Fitting a minibinder to a bacterial HotDog domain

The surface this binder covers is an exposed strand edge and the helices beside it, on a bacterial HotDog ACOT-type domain-containing protein. It offers backbone groups for hydrogen bonding, a stretch of nonpolar side chains and several charges. The binder, 82 residues long, meets it mainly with its first strand and third helix.

Target sequence: MKPQESEVVNTYIIQPPQTNAHGTAFGGQIMAWMDETAAIAALRFCKTLCVTVSVDRVQFTKPIKMGYILIMKARVNHTGKTSMEVGVRICSEDPITGFRQHSLTGYLTFVAVDANGKSTEVPAIEIDSADDKRRYDQAEKRRAVRLAERK

Starting binder sequence: GSVTLRVSLDPDDIVGSAEKQIKKLKKEAKSSSDKKGIKRTIKTLKKLAKNYKKSGGNAVAKTLFAHFLFLSMALYALRQAQ

In silico complex, binder last:
């Protein structure tokens, strides 16, 4: 399976209930959308249900204001035997000017499960382009850090 | 700067992971300004765990339960990091 075949693009408009008193989106709402968008990418890649097992490198540096468009792009970067790392990139867009700004990047790990909820194998990832290889190599580094921290 | 949020759950023992999370949420609720929201989260976790057990641990129930549990853990971690 090529990584590009797993790509998901979701768009949202930040609504008043999703914002704090200053009119900026709650981090929790953004996290929920990240998990959903990433889960769809994982589902498209492995064609089976998946369980989110970890997240790392989520940095909330710039607020996203009420009324702005939030654009999320997700794709599978890396596979283990039963696991996938999905990268999610978020941009905000001013709906009047069209100005776009990168907001954050996050990485979520999913495990594929069979009908009985047991871990199951995922398809092999096909690394063709230099960009695919870069994403794969960086995901290997992130995985090494996660494993080292468990010890 | 960068703040790395790291949250994980055990996909082979999501009931145990949920029990640990509920204990953390109960402790947080004692001093939180959003006690009602935390209590709703605890109630939802318990309902999803019950539904998961009734299903015999099937994939649909597992993914719904794990999804909500994971988000609860991530939001808790964000609150603790300020």
């Amino acid at each position: 399976m090529k990584p590009q075949e797993s790509e998901v693009v979701n768009t949202y408009i930040i609504q008043p209930p999703q914002t704090n008193a200053h009119g900026t989106a709650f981090g929790g709402q953004i996290m929920a959308w990240m998990d959903e968008t990433a889960a769809i990418a994982a589902l498209r890649f492995c064609k089976t249900l998946c369980v989110t097992v970890s997240v790392d490198r989520v940095q909330f540096t710039k607020p996203i204001k009420m009324g702005y468009i939030l654009i999320m792009k997700a794709r599978v970067n890396h596979t283990g035997k039963t696991s996938m790392e999905v990268g999610v990139r978020i941009c905000s867009e001013d709906p009047i000017t069209g100005f776009r700004q990168h907001s954050l990047t996050g990485y979520l790990t999913f495990v594929a499960v069979d009908a009985n909820g047991k871990s199951t194998e995922v398809p092999a990832i096909e690394i063709d382009s230099a960009d695919d290889k870069r994403r794969y190599d960086q995901a290997e580094k992130r995985r090494a850090v996660r494993l080292a921290e468990r010890k | 700067g960068s703040v790395t949020l790291r949250v994980s759950l055990d996909p082979d023992d999501i009931v145990g992971s949920a029990e640990k999370q509920i204990k953390k949420l109960k402790k947080e609720a004692k001093s939180s300004s959003d006690k009602k929201g935390i209590k709703r989260t605890i109630k939802t976790l318990k309902k999803l765990a019950k539904n998961y057990k009734k299903s015999g641990g099937n994939a649909v129930a597992k993914t719904l339960f794990a999804h909500f549990l994971f988000l609860s853990m991530a939001l808790y971690a964000l609150r603790q990091a300020q």

All structures and binding effects here are computed, not measured. Every replacement is in the binder, and each mutant is compared with its parent, the best design so far.

1. Problem: How does predicted binding shift, if at all, with Ser8→Glu and Thr63→Val? Solution: It shifts downward. Glu8 trades serine's contact with target Ser54 for a salt bridge to target Arg150, while Val63 hardly reaches target Leu49 and Cys50, where threonine rests. Binder Ala59 also loses its backbone hydrogen bond to target Ala115. The losses seem to outweigh the gains, and the starting design stays the parent.

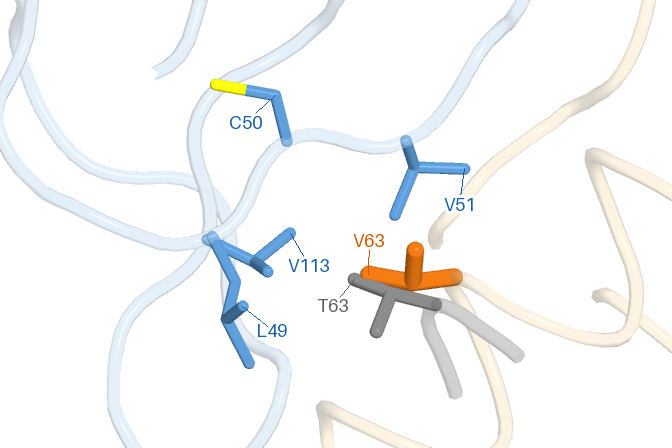
Thr63→Val beside target Leu49, Cys50 and Val51, with the old side chain gray, the new one orange and target residues blue. Each close-up shows one of several predicted models, with close polar atoms joined by dashes; a bond that most other predictions lack is treated as absent in the text.

2. Problem: Are Ser8→Asp and Phe70→Tyr predicted to help or hurt? Solution: They hurt badly. In the parent, Phe70 extends from the third helix to target Met31, Thr52, Ser54, Val55 and Leu108. Tyrosine meets target Asp35 but gives up Met31, Ser54 and Leu108, and binder Asp8 only grazes the target strand. A hydroxyl may suit this largely nonpolar pocket poorly, though either replacement could be responsible.

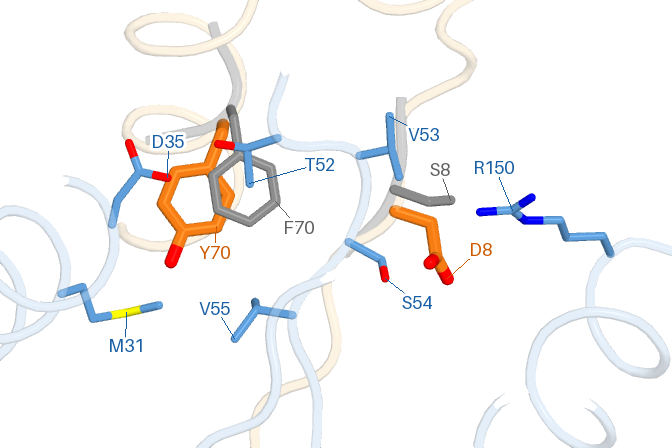
Phe70→Tyr and Ser8→Asp with target Met31, Asp35, Thr52, Ser54, Val55 and Arg150.

3. Problem: Do Val3→Arg, Thr63→Trp, Ala66→Tyr and Gln80→Arg reduce predicted binding? Solution: Yes, greatly, and the mutant cannot be placed reliably on the target. In the parent, Val3 and Gln80 make little or no contact, whereas Thr63 and Ala66 lie against target Leu49, Cys50 and Val51. Large rings there plausibly push the helix away, but there are no dependable new contacts to confirm it.

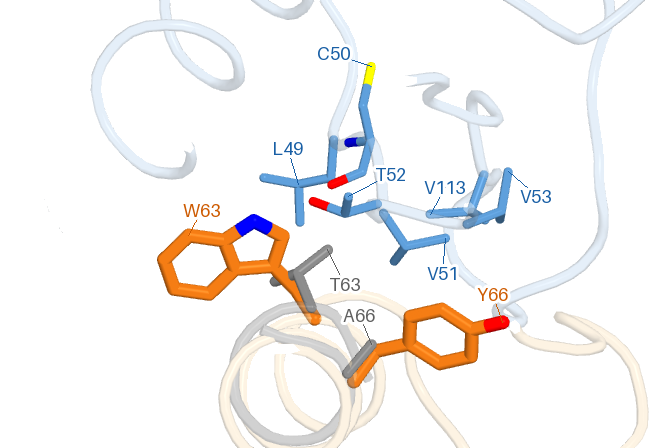
Thr63→Trp and Ala66→Tyr with target Leu49, Cys50, Val51 and Thr52.

4. Problem: Do Leu9→Phe and Ala66→Arg leave predicted affinity intact? Solution: No, it drops sharply, and no trustworthy complex emerges. The parent's Leu9 pairs its backbone with target Val53, and its small Ala66 fits against target Val51. A long, charged arginine may find no room beside that valine, although its effect is not separated from the phenylalanine's.

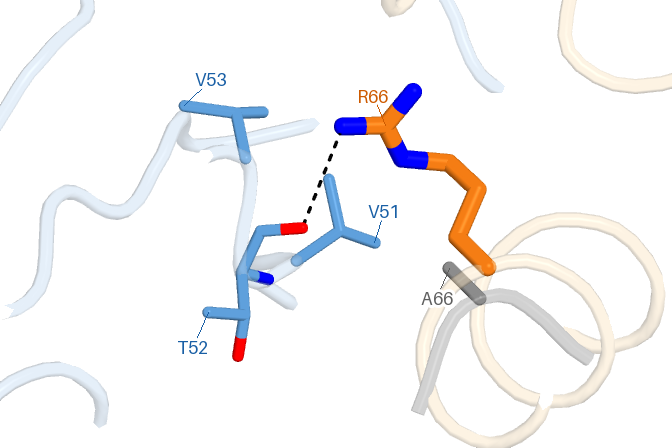
Ala66→Arg with target Val51, Thr52 and Val53.

5. Problem: Which way does computed binding move with Arg6→Gln and Phe70→Trp? Solution: Far downward. On the binder strand, Arg6 forms salt bridges with target Asp56 and Glu149, while neutral glutamine offers only a hydrogen bond to Glu149. Trp70 retains most of phenylalanine's neighbours, but binder Lys62 leaves target Val51. Lost charge pairing and an oversized ring are both plausible causes.

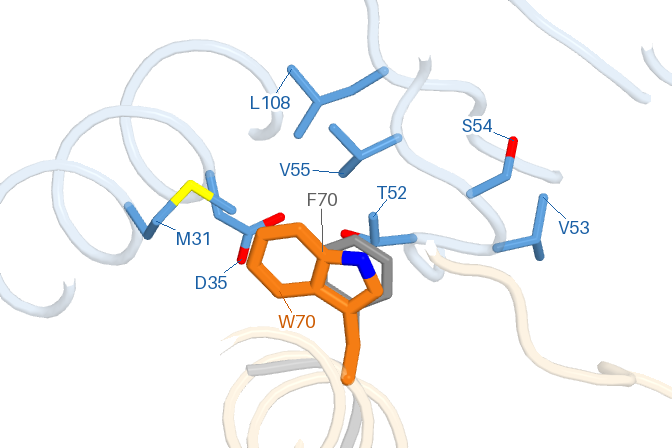
Phe70→Trp with target Met31, Asp35, Thr52, Val55 and Leu108.

6. Problem: Do Leu5→Asn and Gly57→Tyr help or hurt modelled binding? Solution: They hurt. Binder Leu5 nestles among target Met31, Val55 and Val58, and polar asparagine abandons these contacts. Tyr57, in a binder loop, remains as marginal as glycine. New backbone hydrogen bonds to target Val58 and Phe60 apparently cannot make up for the lost nonpolar contact.

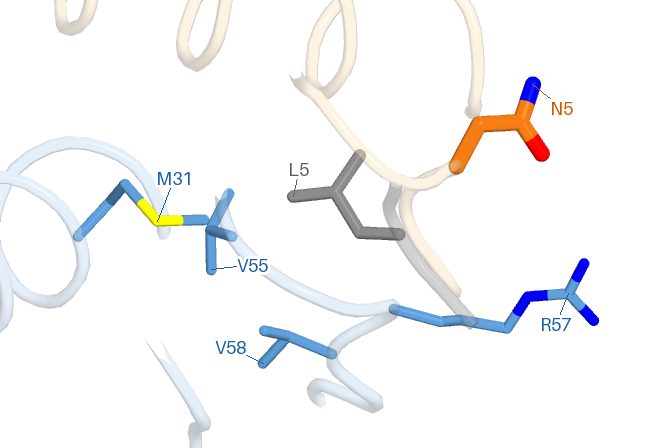
Leu5→Asn with target Met31, Val55, Arg57 and Val58.

7. Problem: Do Ser8→Arg and His67→Arg reduce predicted binding? Solution: No, they increase it. His67 on the third helix hydrogen bonds to target Asp35; arginine makes this a salt bridge and also reaches target Glu36, a natural match for an acidic patch. Arg8 lies along target Arg146 and Arg150 despite their like charge, and hydrogen bonds to the Arg146 backbone. Either replacement may supply the gain, and both pass into the new parent.

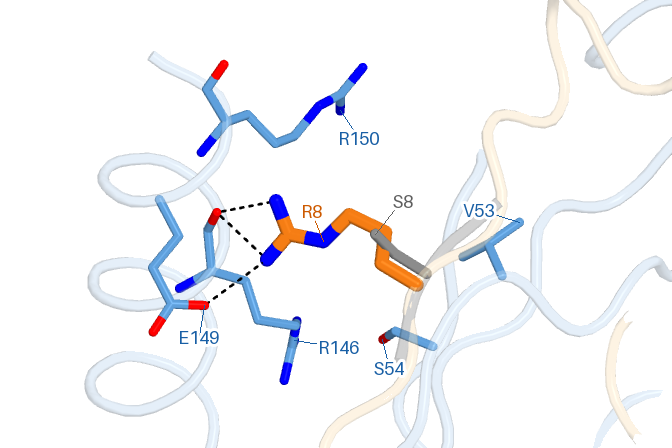
Ser8→Arg with target Ser54, Arg146, Glu149 and Arg150.

8. Problem: Is expected affinity intact after Leu9→Gly, Arg67→Lys, Leu71→Met and Leu75→Ala? Solution: No, it falls steeply, leaving the binder's position uncertain. The parent's leucines at 9, 71 and 75 touch target Val53, Ala32 and Gly28 respectively, and its Arg67 pairs with target Asp35. Glycine and alanine remove nonpolar surface, and glycine may loosen the strand, but no one replacement can be blamed.

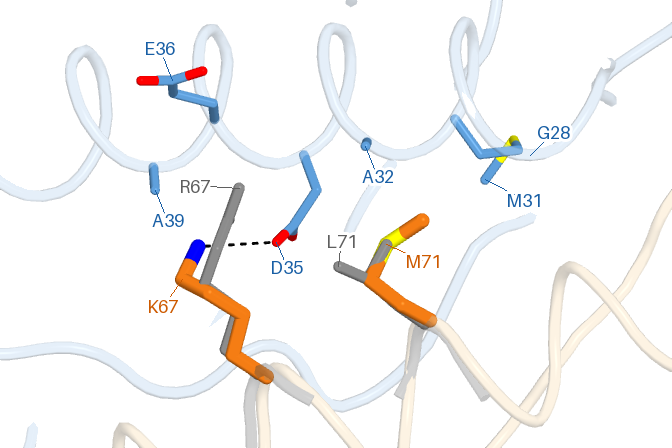
Leu71→Met and Arg67→Lys with target Ala32, Asp35 and Glu36.

9. Problem: How does predicted binding respond to Arg6→Gly and Leu71→Phe? Solution: It shifts downward. Gly6 has no side chain to continue the salt bridge with target Glu149, and glycine generally suits strands poorly. Phe71 touches target Ala32 just as leucine does, finding no new partner. The contacts point toward binder position 6 without isolating it.

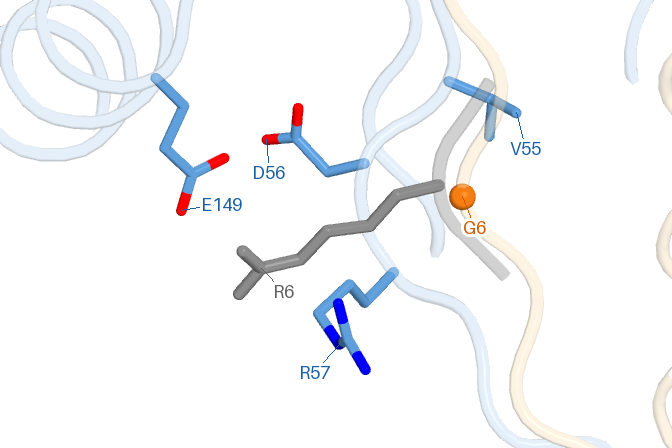
Arg6→Gly with target Asp56, Arg57 and Glu149.

10. Problem: Are Leu9→Phe and Val60→Glu expected to help or hurt? Solution: They hurt. Phe9 preserves the backbone pairing with target Val53 and adds contact with target Thr52, while binder position 60 only brushes target Leu49 before and after. Elsewhere, binder Thr4 loses its hydrogen bond to target Gln59, and binder Phe70 leaves target Ser54. The ring may nudge the binder out of place, but the contacts give no clear explanation.

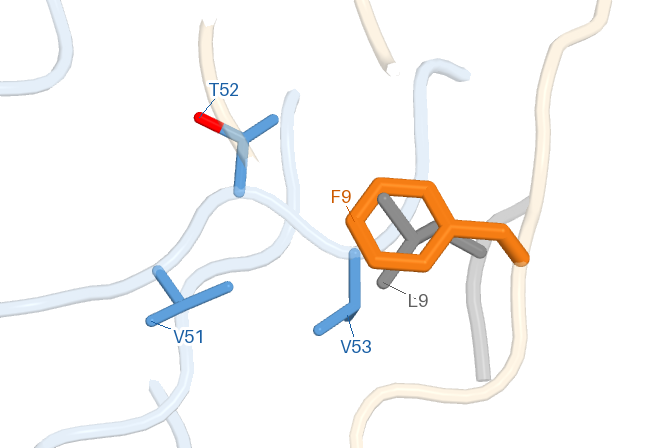
Leu9→Phe with target Val51, Thr52 and Val53.

11. Problem: Do Thr4→Phe and Arg67→His reduce computed binding? Solution: Yes, they reduce it. Phe4 leans against target Gln59 but cannot make threonine's hydrogen bond. Restoring His67 turns the salt bridge with target Asp35 back into a hydrogen bond and forfeits target Glu36. Although binder Arg6 regains a salt bridge to target Asp56, the mutant loses ground, which fits a preference for arginine at binder position 67.

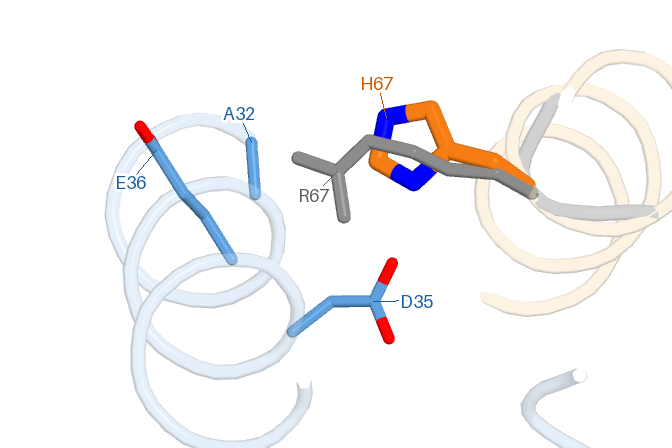
Arg67→His with target Ala32, Asp35 and Glu36.

12. Problem: Do Leu9→Phe and Ala59→Trp leave modelled affinity intact? Solution: No, it drops a long way, with no reliable bound arrangement. The parent's Ala59 sits close enough to target Ala115 for their backbones to hydrogen bond, so tryptophan probably crowds that target loop. Phe9, also present in mutants 4 and 10, may share the blame.

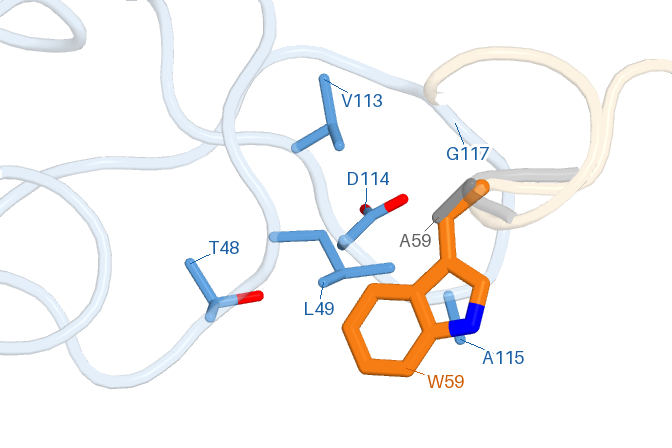
Ala59→Trp with target Leu49, Val113, Ala115 and Gly117.

13. Problem: How does predicted binding shift, if at all, with Leu9→Ile and Ala74→Val? Solution: It shifts upward. Ile9 keeps both backbone and side-chain contact with target Val53, and its branching near the backbone suits a strand. On the helix, Val74 meets target Met31, which alanine scarcely reaches. Binder Pro11 and Phe70 pick up target Val111 and Leu108 respectively, although some other contacts fade. A snugger nonpolar fit is the likely reason, and both replacements enter the parent.

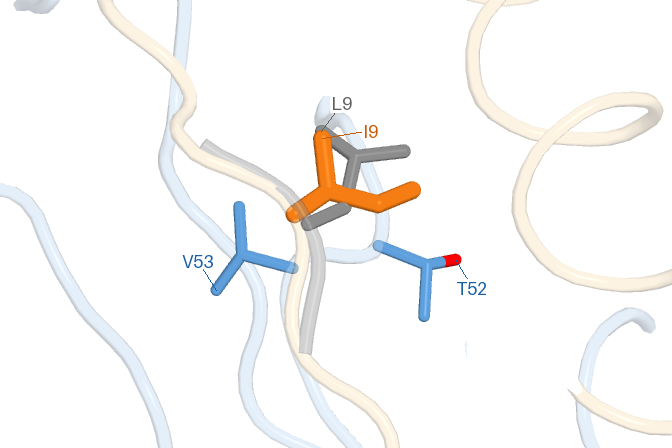
Leu9→Ile with target Thr52 and Val53.

14. Problem: Do Leu5→Ile and Phe70→Trp help or hurt predicted binding? Solution: They hurt severely. Ile5 holds the backbone hydrogen bond to target Val58 but loses leucine's contacts with target Met31 and Val55. Trp70 keeps phenylalanine's partners and adds target Met31. As in mutant 5, tryptophan accompanies a large loss, suggesting that a ring can touch many neighbours and still fit poorly, though Ile5 may matter as much.

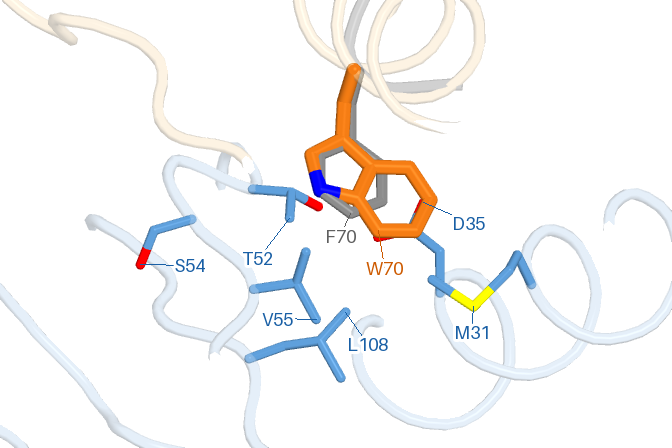
Phe70→Trp with target Met31, Asp35, Thr52, Ser54, Val55 and Leu108.

15. Problem: Do Arg8→Trp, Val60→Glu, Leu64→Arg and Leu75→Asn reduce expected binding? Solution: No, they increase it. Trp8 stays against target Arg150 and exchanges target Ser54 for Val53. It removes a like-charge pairing, and aromatic rings generally sit well beside arginine. Binder positions 60, 64 and 75 have little or no target contact before or after, so Trp8 is the most visible explanation, though an unproven one. All four are carried forward.

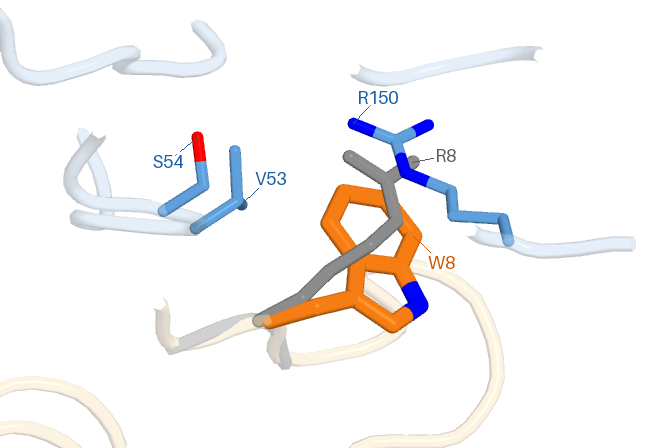
Arg8→Trp with target Val53, Ser54 and Arg150.

16. Problem: Does predicted affinity remain intact with Thr4→Met and Leu71→Tyr? Solution: No, it drops. Met4 adds target Gln59 to its contact with target Arg57, and Tyr71 stays on target Ala32 while hydrogen bonding to target Asp35. However, binder Arg67 loses a hydrogen bond to the Ala32 backbone, and binder Ala59 parts from target Leu49. Tyrosine may be intruding on a site that Arg67 already serves.

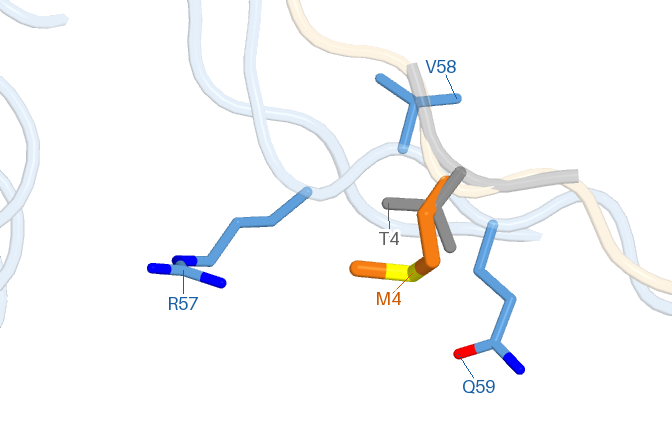
Thr4→Met with target Arg57, Val58 and Gln59.

The best design overall is mutant 15, which has a confidently modelled interface and is predicted to bind far better than the start. It carries Ser8→Trp, Leu9→Ile, Val60→Glu, Leu64→Arg, His67→Arg, Ala74→Val and Leu75→Asn.

Final binder sequence: GSVTLRVWIDPDDIVGSAEKQIKKLKKEAKSSSDKKGIKRTIKTLKKLAKNYKKSGGNAEAKTRFARFLFLSMVNYALRQAQ

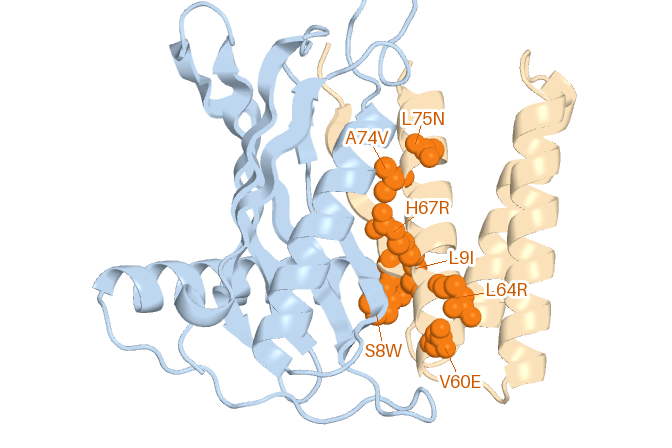
The whole final complex, with the target pale blue, the binder pale orange and side chains that differ from the start as orange spheres.

Because every mutant combines replacements, preferences at single positions are inferences. The predictions favor a binder strand whose residues 5, 7 and 9 pair by backbone with target Val58, Val55 and Val53. Along it, they favor leucine at 5 against target Met31, arginine at 6 for target Glu149, tryptophan at 8 beside target Arg150, and a branched aliphatic residue such as isoleucine at 9.

On the binder helix, they favor arginine at 67 for target Asp35, phenylalanine at 70 among target Thr52, Val55 and Leu108, leucine at 71 against target Ala32, and valine at 74 against target Met31. Binder positions 59, 63 and 66 appear best kept small. The predictions argue against bulk at those positions, glycine in the strand, acidic residues at 8, phenylalanine at 9, tyrosine or tryptophan at 70, and aromatic rings at 71.